The target was an IPExxxVDY family protein from Bacteroidota: MKLKIDNELLAEEFFEDTLLLGIMASLESHQFVWQVNQSLRFDFRINNEIEIQLTKKNRNYFFSVFEFQEPHKALCYYLYKNQYDGEYLLPEFKHLDYLWLIKGDLPSKEDELALINDIRSLPAVQLVIELNNEKIKNKQHLIL

The starting binder was a 112-residue nanobody (VHH): EVQLVESGGGLVQAGGSLRLSCVASGITSSRNAMAWYRQPPGNERDWVATIFGDKAFYADSVKGRFTVSRDNAKNTLYLQMNSLEPEDTATYYCWDYDDAIWGQGTLVTVSS

Computed backbone of the complex, before any changes:
Amino acid sequence: MKLKIDNELLAEEFFEDTLLLGIMASLESHQFVWQVNQSLRFDFRINNEIEIQLTKKNRNYFFSVFEFQEPHKALCYYLYKNQYDGEYLLPEFKHLDYLWLIKGDLPSKEDELALINDIRSLPAVQLVIELNNEKIKNKQHLIL
Amino acid sequence: EVQLVESGGGLVQAGGSLRLSCVASGITSSRNAMAWYRQPPGNERDWVATIFGDKAFYADSVKGRFTVSRDNAKNTLYLQMNSLEPEDTATYYCWDYDDAIWGQGTLVTVSS
């Protein structure tokens, strides 16, 4: 039987081949995702089988996740809304409205910068910052 | 290895001003983004302000009172804090997004 330490190992495995972006943008999630899909040629879809639930002070908070699996690549994108009803997936980054996780066969540094610049070009986007997911205190909230 | 050292904290009366500095050493490239956070006594670390390029972003609680700036020639990030209130009492930390590091903090105490 596995010990409680296995949860820490599972978190390390989840984040092993990942990049995490934080995005400040003042649009509701469906509108933001629509802009990403239309302008940047992504196909993010809400995954109805995934919903992150956090419980705080006997109240439940639910966070939807949008997902895009690259065709013919071992590369997946996840888009999280950082806030639901006053609570946050990453409370240390309350100023970041969206979290964009890239997982799998990660892009080159050049391609990563191109993606960041493309996201910054969207009219509603004010800021895009790469986050060091290894040093994020509440990163376990992002595990799918 | 990049290190961040904050300074300029101290005791100030409500309505007063302070200027915090964060000197970055061991720099090998220019910084794209840096931030100030604060940790009030007995509370979690909260975001205060971010500078990215020549743009600045502020938490609602400090907007209009605090100004973040930097001097790239000195590798120094500043936080000008005006119209200080007792609720601004906290240890203030510098954060560097590029290297994902914290400074050790500088204490600001605002007395009524």

The site combined strand residues of the target (Met24, Gln126, Leu127, Ile129, Glu130), loop residues (Glu92 to His95, Leu131, Asn132, Lys135) and the helical Arg120. Numbering runs sequentially along each chain rather than following an antibody scheme. All structures and binding outcomes here were computed, and none was measured.

At the start, the binder's framework Tyr37 hydrogen-bonded to the backbone of target Glu92, and its Trp47 rested on His95. In the binder's CDR2, Phe52 lay against the target's Arg120 and Leu127, and Phe57 against Met24, Gln126 and Leu127. In its CDR3, Tyr97 hydrogen-bonded to the target's His95 and touched Ile129 and Leu131, while Ala100 met Asn132. Each step made substitutions in the parent, meaning the best binder so far, and was compared with it.

With Tyr97→Ile in CDR3, the nanobody was predicted to be a far looser partner for the target. Tyrosine had offered a hydrogen bond to the target's His95 and a ring against Ile129 and Leu131. The isoleucine variant could not be placed reliably, so its contacts were unknown, but greasy bulk alone seemed a poor replacement.

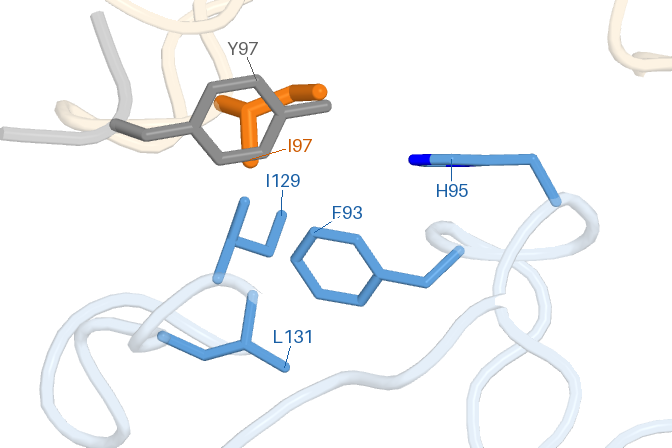
Tyr97→Ile near Phe93, His95, Ile129 and Leu131, with the old side chain gray, the new one orange and target residues blue, as in all close-ups. These views use one predicted model apiece and draw its polar contacts as dashes; the description keeps to bonds found in a majority of the models.

The interface with Asp99→Glu, also in CDR3, was judged likely better than the parent's. Aspartate had made no consistent contact, whereas glutamate formed a backbone hydrogen bond with the target's Lys135. Since the charge was unchanged, the longer side chain may have let the loop settle differently. This variant became the parent.

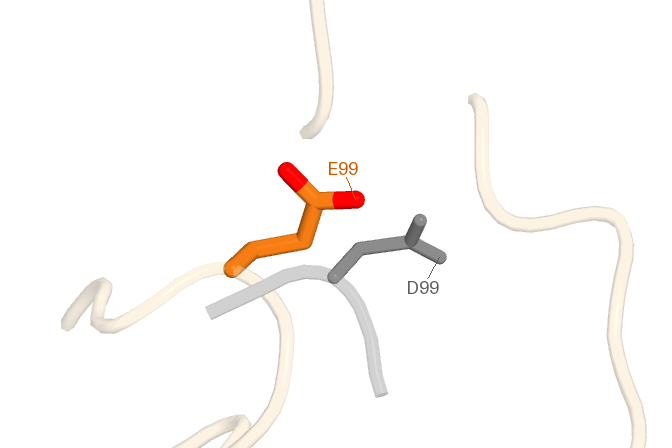
Asp99→Glu, with no target residue near enough to be drawn.

The neighboring Asp98→Trp was classed as about neutral for predicted affinity. Aspartate had only grazed the target's Asn132, while tryptophan spread over Glu130, Leu131 and Asn132. Other contacts appeared, including a salt bridge from binder Glu44 to target Lys94, but the binder lost Glu99's bond to Lys135 and Ala100's contact with Asn132. Gains and losses apparently cancelled, and the parent was kept.

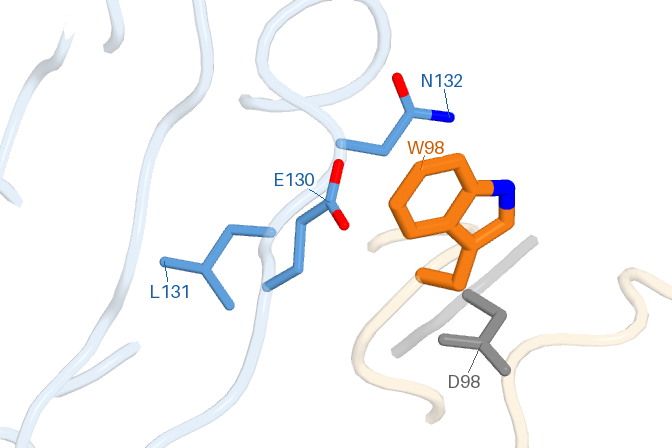
Asp98→Trp with target Glu130, Leu131 and Asn132.

Once Tyr97→Arg was made, the modelled interaction was severely undermined. In this parent, tyrosine lay against the target's Phe93 and Ile129 and bonded to His95. The arginine variant gave no trustworthy arrangement of the two chains. Arginine can donate hydrogen bonds, but a flexible, charged chain probably suited these nonpolar neighbors poorly.

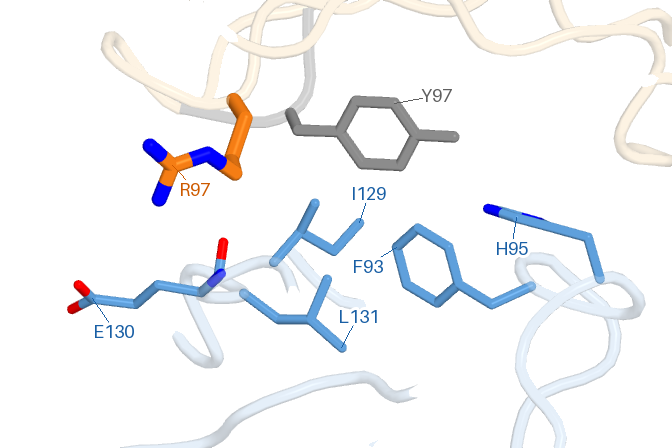
Tyr97→Arg with target Phe93, His95, Ile129, Glu130 and Leu131.

The affinity of the Phe57→Leu + Asp98→Gly + Glu99→Tyr variant was estimated to be far below the parent's. In CDR2, leucine kept the target's Gln126 and Leu127 but lost Met24. In CDR3, glycine skimmed Asn132 as aspartate had, and tyrosine traded the backbone bond with Lys135 for glancing contacts. Glycine may also have loosened the loop, but this step could not apportion the blame.

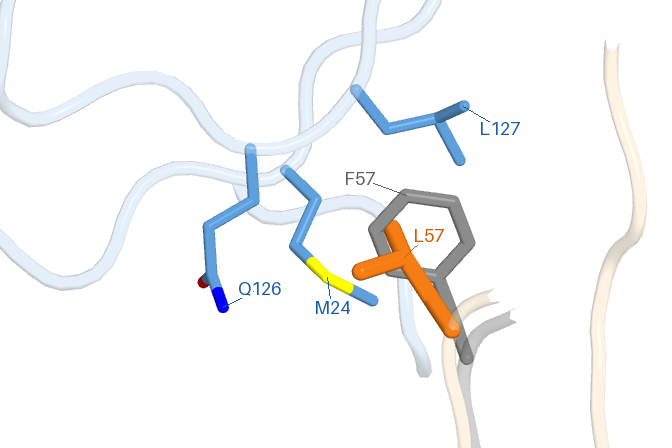
Phe57→Leu with target Met24, Gln126 and Leu127.

On its own, Phe57→Leu weakened predicted binding, though less than the triple substitution had. Leucine again held the target's Gln126 and Leu127 without reaching Met24. Binder Lys55 gained a hydrogen bond to the Gln126 backbone, while binder Ala33 lost touch with Ile129. The missing nonpolar contact with Met24 was a plausible cost, and the two CDR3 substitutions had evidently added to the earlier drop.

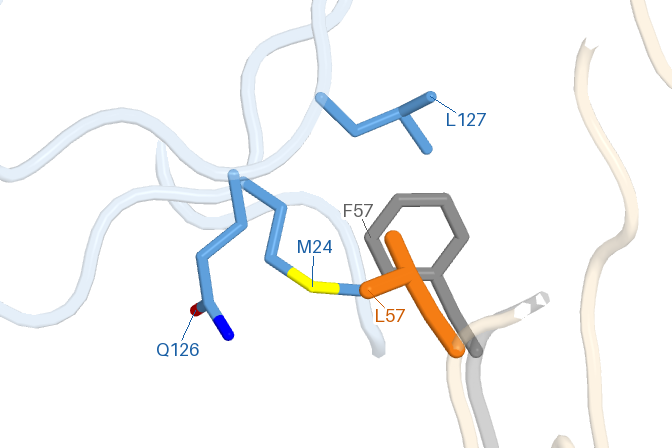
Phe57→Leu alone, beside target Met24, Gln126 and Leu127.

Given Tyr97→Thr, the binder was expected to hold the target more loosely. Threonine still touched the target's Phe93 and Ile129 but made no bond to His95, presumably because its hydroxyl sits so close to the backbone. Binder Tyr37 picked up bonds to His95 and the Lys94 backbone, yet binder Phe52, Glu99 and Ala100 each lost a contact. Shortening one side chain seemed to have shifted the wider interface.

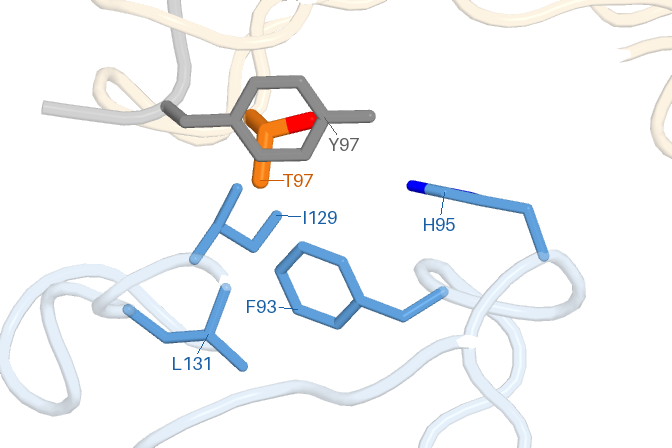
Tyr97→Thr with target Phe93, His95, Ile129 and Leu131.

For Phe52→His + Tyr97→Asn + Glu99→Ile, the computed interface was far worse than the parent's. Histidine kept the target's Leu127 and exchanged Arg120 for Ile129. Asparagine bonded to the Glu130 backbone in place of all tyrosine's contacts, and isoleucine merely brushed Lys135. Losing the tyrosine was a likely contributor, given the earlier steps, although no substitution here was isolated.

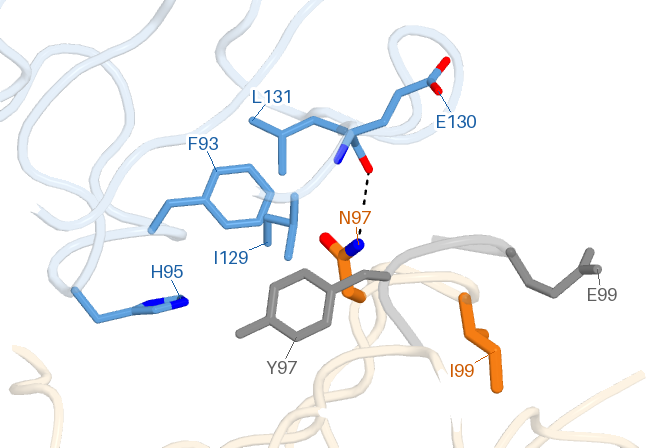
Tyr97→Asn + Glu99→Ile with target Phe93, His95, Ile129, Glu130 and Leu131.

Thr50→Trp, in CDR2, was classed as strongly reducing predicted affinity. Threonine had sat lightly by the target's His95, Leu127 and Ile129. Tryptophan pressed on Met24, Gln126 and Leu127, the patch already served by binder Phe57, which lost its contact with Leu127. The two large rings probably competed for one surface, and a new salt bridge from binder Glu44 to target Lys94 did not compensate.

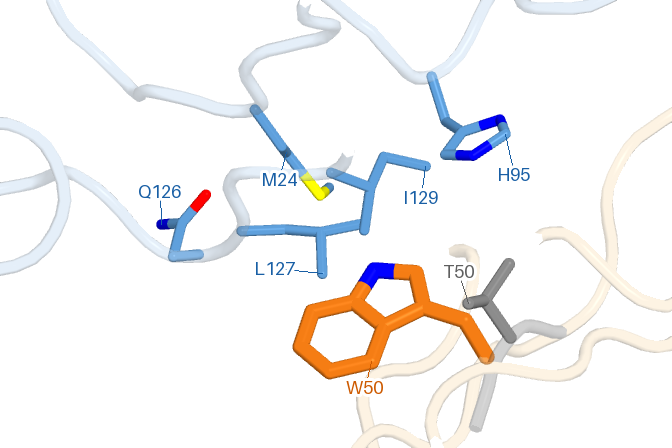
Thr50→Trp with target Met24, His95, Gln126, Leu127 and Ile129.

After Tyr97→Trp, the computed interaction was much weaker. Tyrosine's contacts with the target's Phe93, Ile129 and His95 gave way to a complex too uncertain to interpret. Tryptophan is also aromatic and can donate a hydrogen bond, but it is wider and holds its donor elsewhere, which suggested that exact geometry mattered.

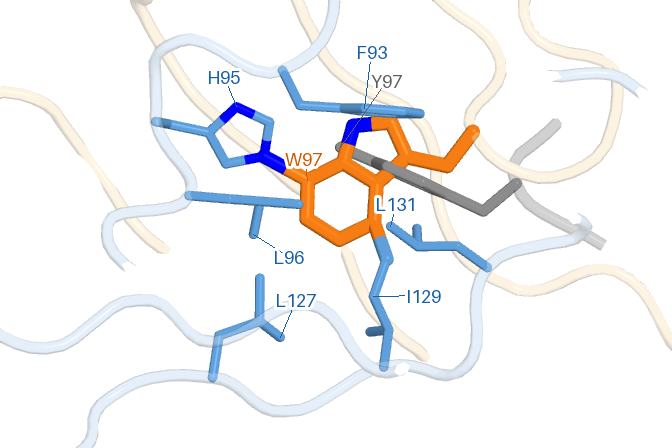
Tyr97→Trp with target Phe93, His95, Leu96, Leu127, Ile129 and Leu131.

The Phe57→Val variant's affinity was estimated to be higher than the parent's. Valine gave up the target's Gln126 and Leu127 but, unlike leucine, kept Met24. Binder Thr50 now met Leu127 and binder Glu44 paired with Lys94, although the contact of binder Ala33 with Ile129 and the bond from Glu99 to Lys135 disappeared. A compact side chain may have let this face seat better while preserving the Met24 contact. The variant became the parent, carrying Glu99 and Val57.

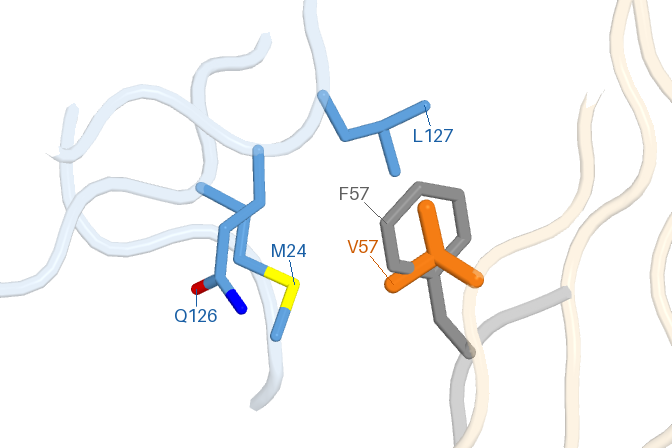
Phe57→Val with target Met24, Gln126 and Leu127.

Ala100→Val, in CDR3, sharply weakened predicted binding. Both residues lay against the target's Asn132 and Lys135, so the contacts did not explain the drop. One possibility was that branching next to the backbone crowded a close approach or strained the loop.

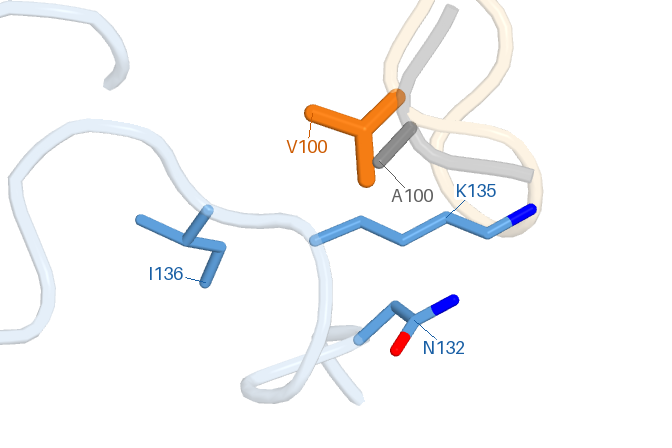
Ala100→Val with target Asn132, Lys135 and Ile136.

With Phe52→Val + Lys55→Gln + Asp98→Ala, the nanobody was predicted to be a tighter partner. In CDR2, Val52 left the target's Arg120 and Leu127 for the nonpolar Ile129, and Gln55 lightly touched Arg120, where lysine had made no lasting contact. Ala98 kept the backbone hydrogen bond to Asn132 that aspartate made in this parent. Removing a positive charge near Arg120 may have helped, as may the new packing, but no single substitution could be credited. All three were carried into the new parent.

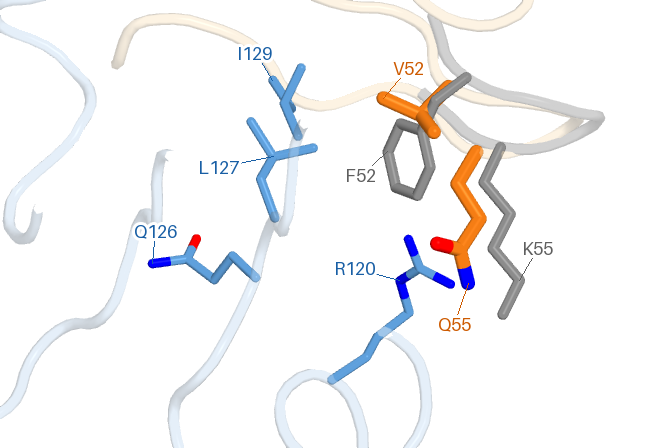
Phe52→Val + Lys55→Gln with target Arg120, Gln126, Leu127 and Ile129.

The interface with Val57→Leu was judged likely worse than the parent's. Valine by now touched the target's Met24 and Leu127, whereas leucine touched Gln126 and Leu127, and binder Ala33 regained Ile129. Leucine had thus missed Met24 in a different background too, supporting the inference that this contact mattered.

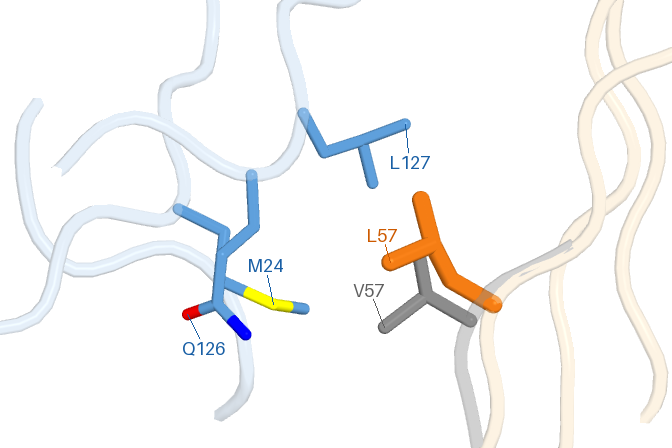
Val57→Leu with target Met24, Gln126 and Leu127.

Ala100→Trp was classed as greatly lowering predicted affinity. Alanine had met the target's Asn132 and Lys135. Tryptophan left Asn132, reached Glu92, Phe93, Lys135 and Ile136, and bonded to the Lys135 backbone, while binder Val52 lost Ile129. The extra contacts may have come at the price of levering the binder out of its preferred position.

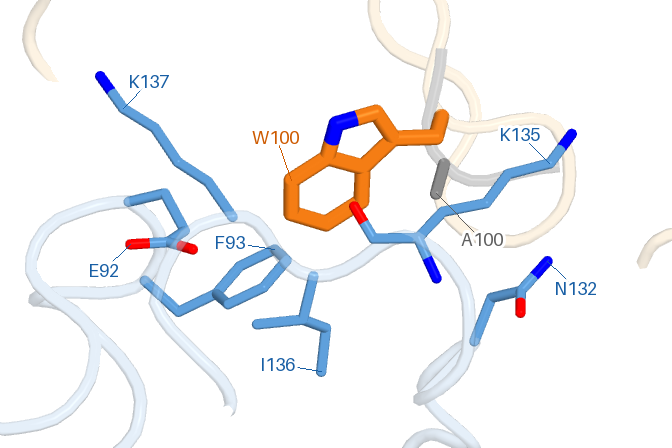
Ala100→Trp with target Glu92, Phe93, Asn132, Lys135, Ile136 and Lys137.

Once Ala100→Ile was made, the modelled interaction was heavily undermined. Isoleucine touched the same target residues as alanine, Asn132 and Lys135, so the contacts again offered no explanation. Taken with valine and tryptophan, the result pointed to a position with little room to spare.

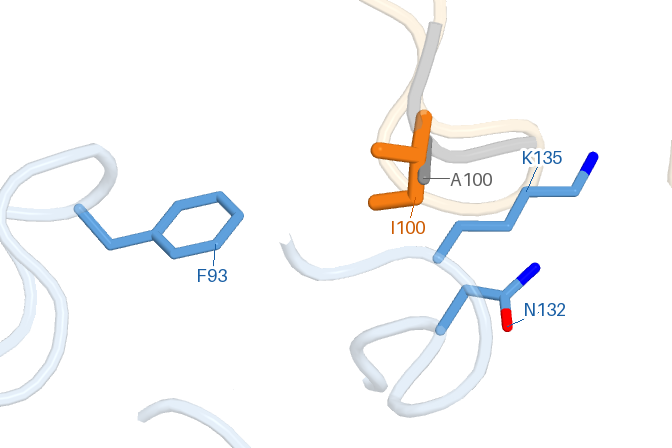
Ala100→Ile with target Phe93, Asn132 and Lys135.

The Tyr97→Leu variant's affinity was estimated to be much lower than the parent's. Tyrosine had touched the target's Phe93, Ile129 and Leu131 and bonded to His95. Leucine retained only Ile129, and binder Val52 lost its own contact with that residue. Lacking both ring and hydroxyl, leucine apparently could not span the target's strand and loop.

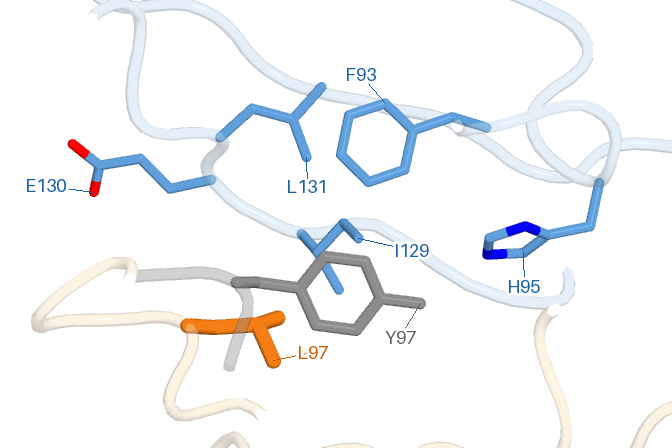
Tyr97→Leu with target Phe93, His95, Ile129, Glu130 and Leu131.

The best design overall carried Phe52→Val + Lys55→Gln + Phe57→Val + Asp98→Ala + Asp99→Glu. It was predicted to bind far better than the starting nanobody, with a confidently modelled interface.

Its sequence was: EVQLVESGGGLVQAGGSLRLSCVASGITSSRNAMAWYRQPPGNERDWVATIVGDQAVYADSVKGRFTVSRDNAKNTLYLQMNSLEPEDTATYYCWDYAEAIWGQGTLVTVSS

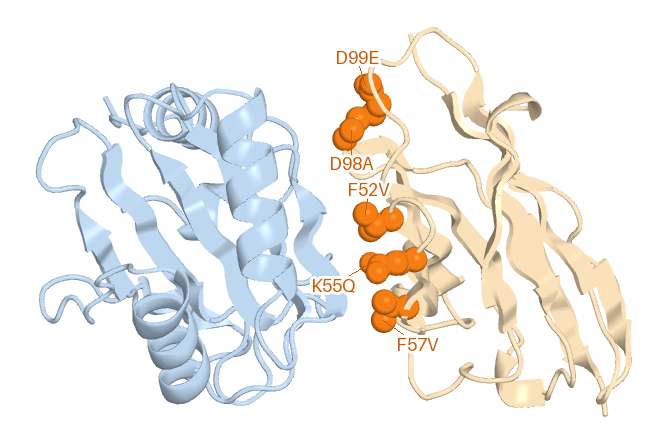
The final complex, with the target pale blue, the binder pale orange and the side chains that differ from the start as orange spheres.

For this target, the predictions favored tyrosine at binder position 97, with its ring against the target's Phe93, Ile129 and Leu131 and a hydrogen bond to His95. No replacement matched it, whether aliphatic, polar, charged or aromatic. They also favored a small alanine at position 100, against the target's Asn132 and Lys135. Binder position 98 accepted different side chains and, as alanine, bonded to Asn132 through the backbone. Glutamate was preferred to aspartate at 99, although its bond to Lys135 did not persist.

In CDR2, the predictions favored compact side chains on the target's Met24, Leu127 and Ile129: valine at 57 reaching Met24, threonine at 50, and valine at 52, the last supported only in combination with Gln55 and Ala98. Around these, binder Tyr37 bonded to the target's Glu92 backbone, Glu44 paired with Lys94, Trp47 covered Met24 and His95, and Trp95 met Phe93, though none of the four was varied. The changes to avoid, by these predictions, were replacing Tyr97, enlarging Ala100, and placing tryptophan at 50 or leucine at 57. Added bulk often touched more of the target without improving the computed binding.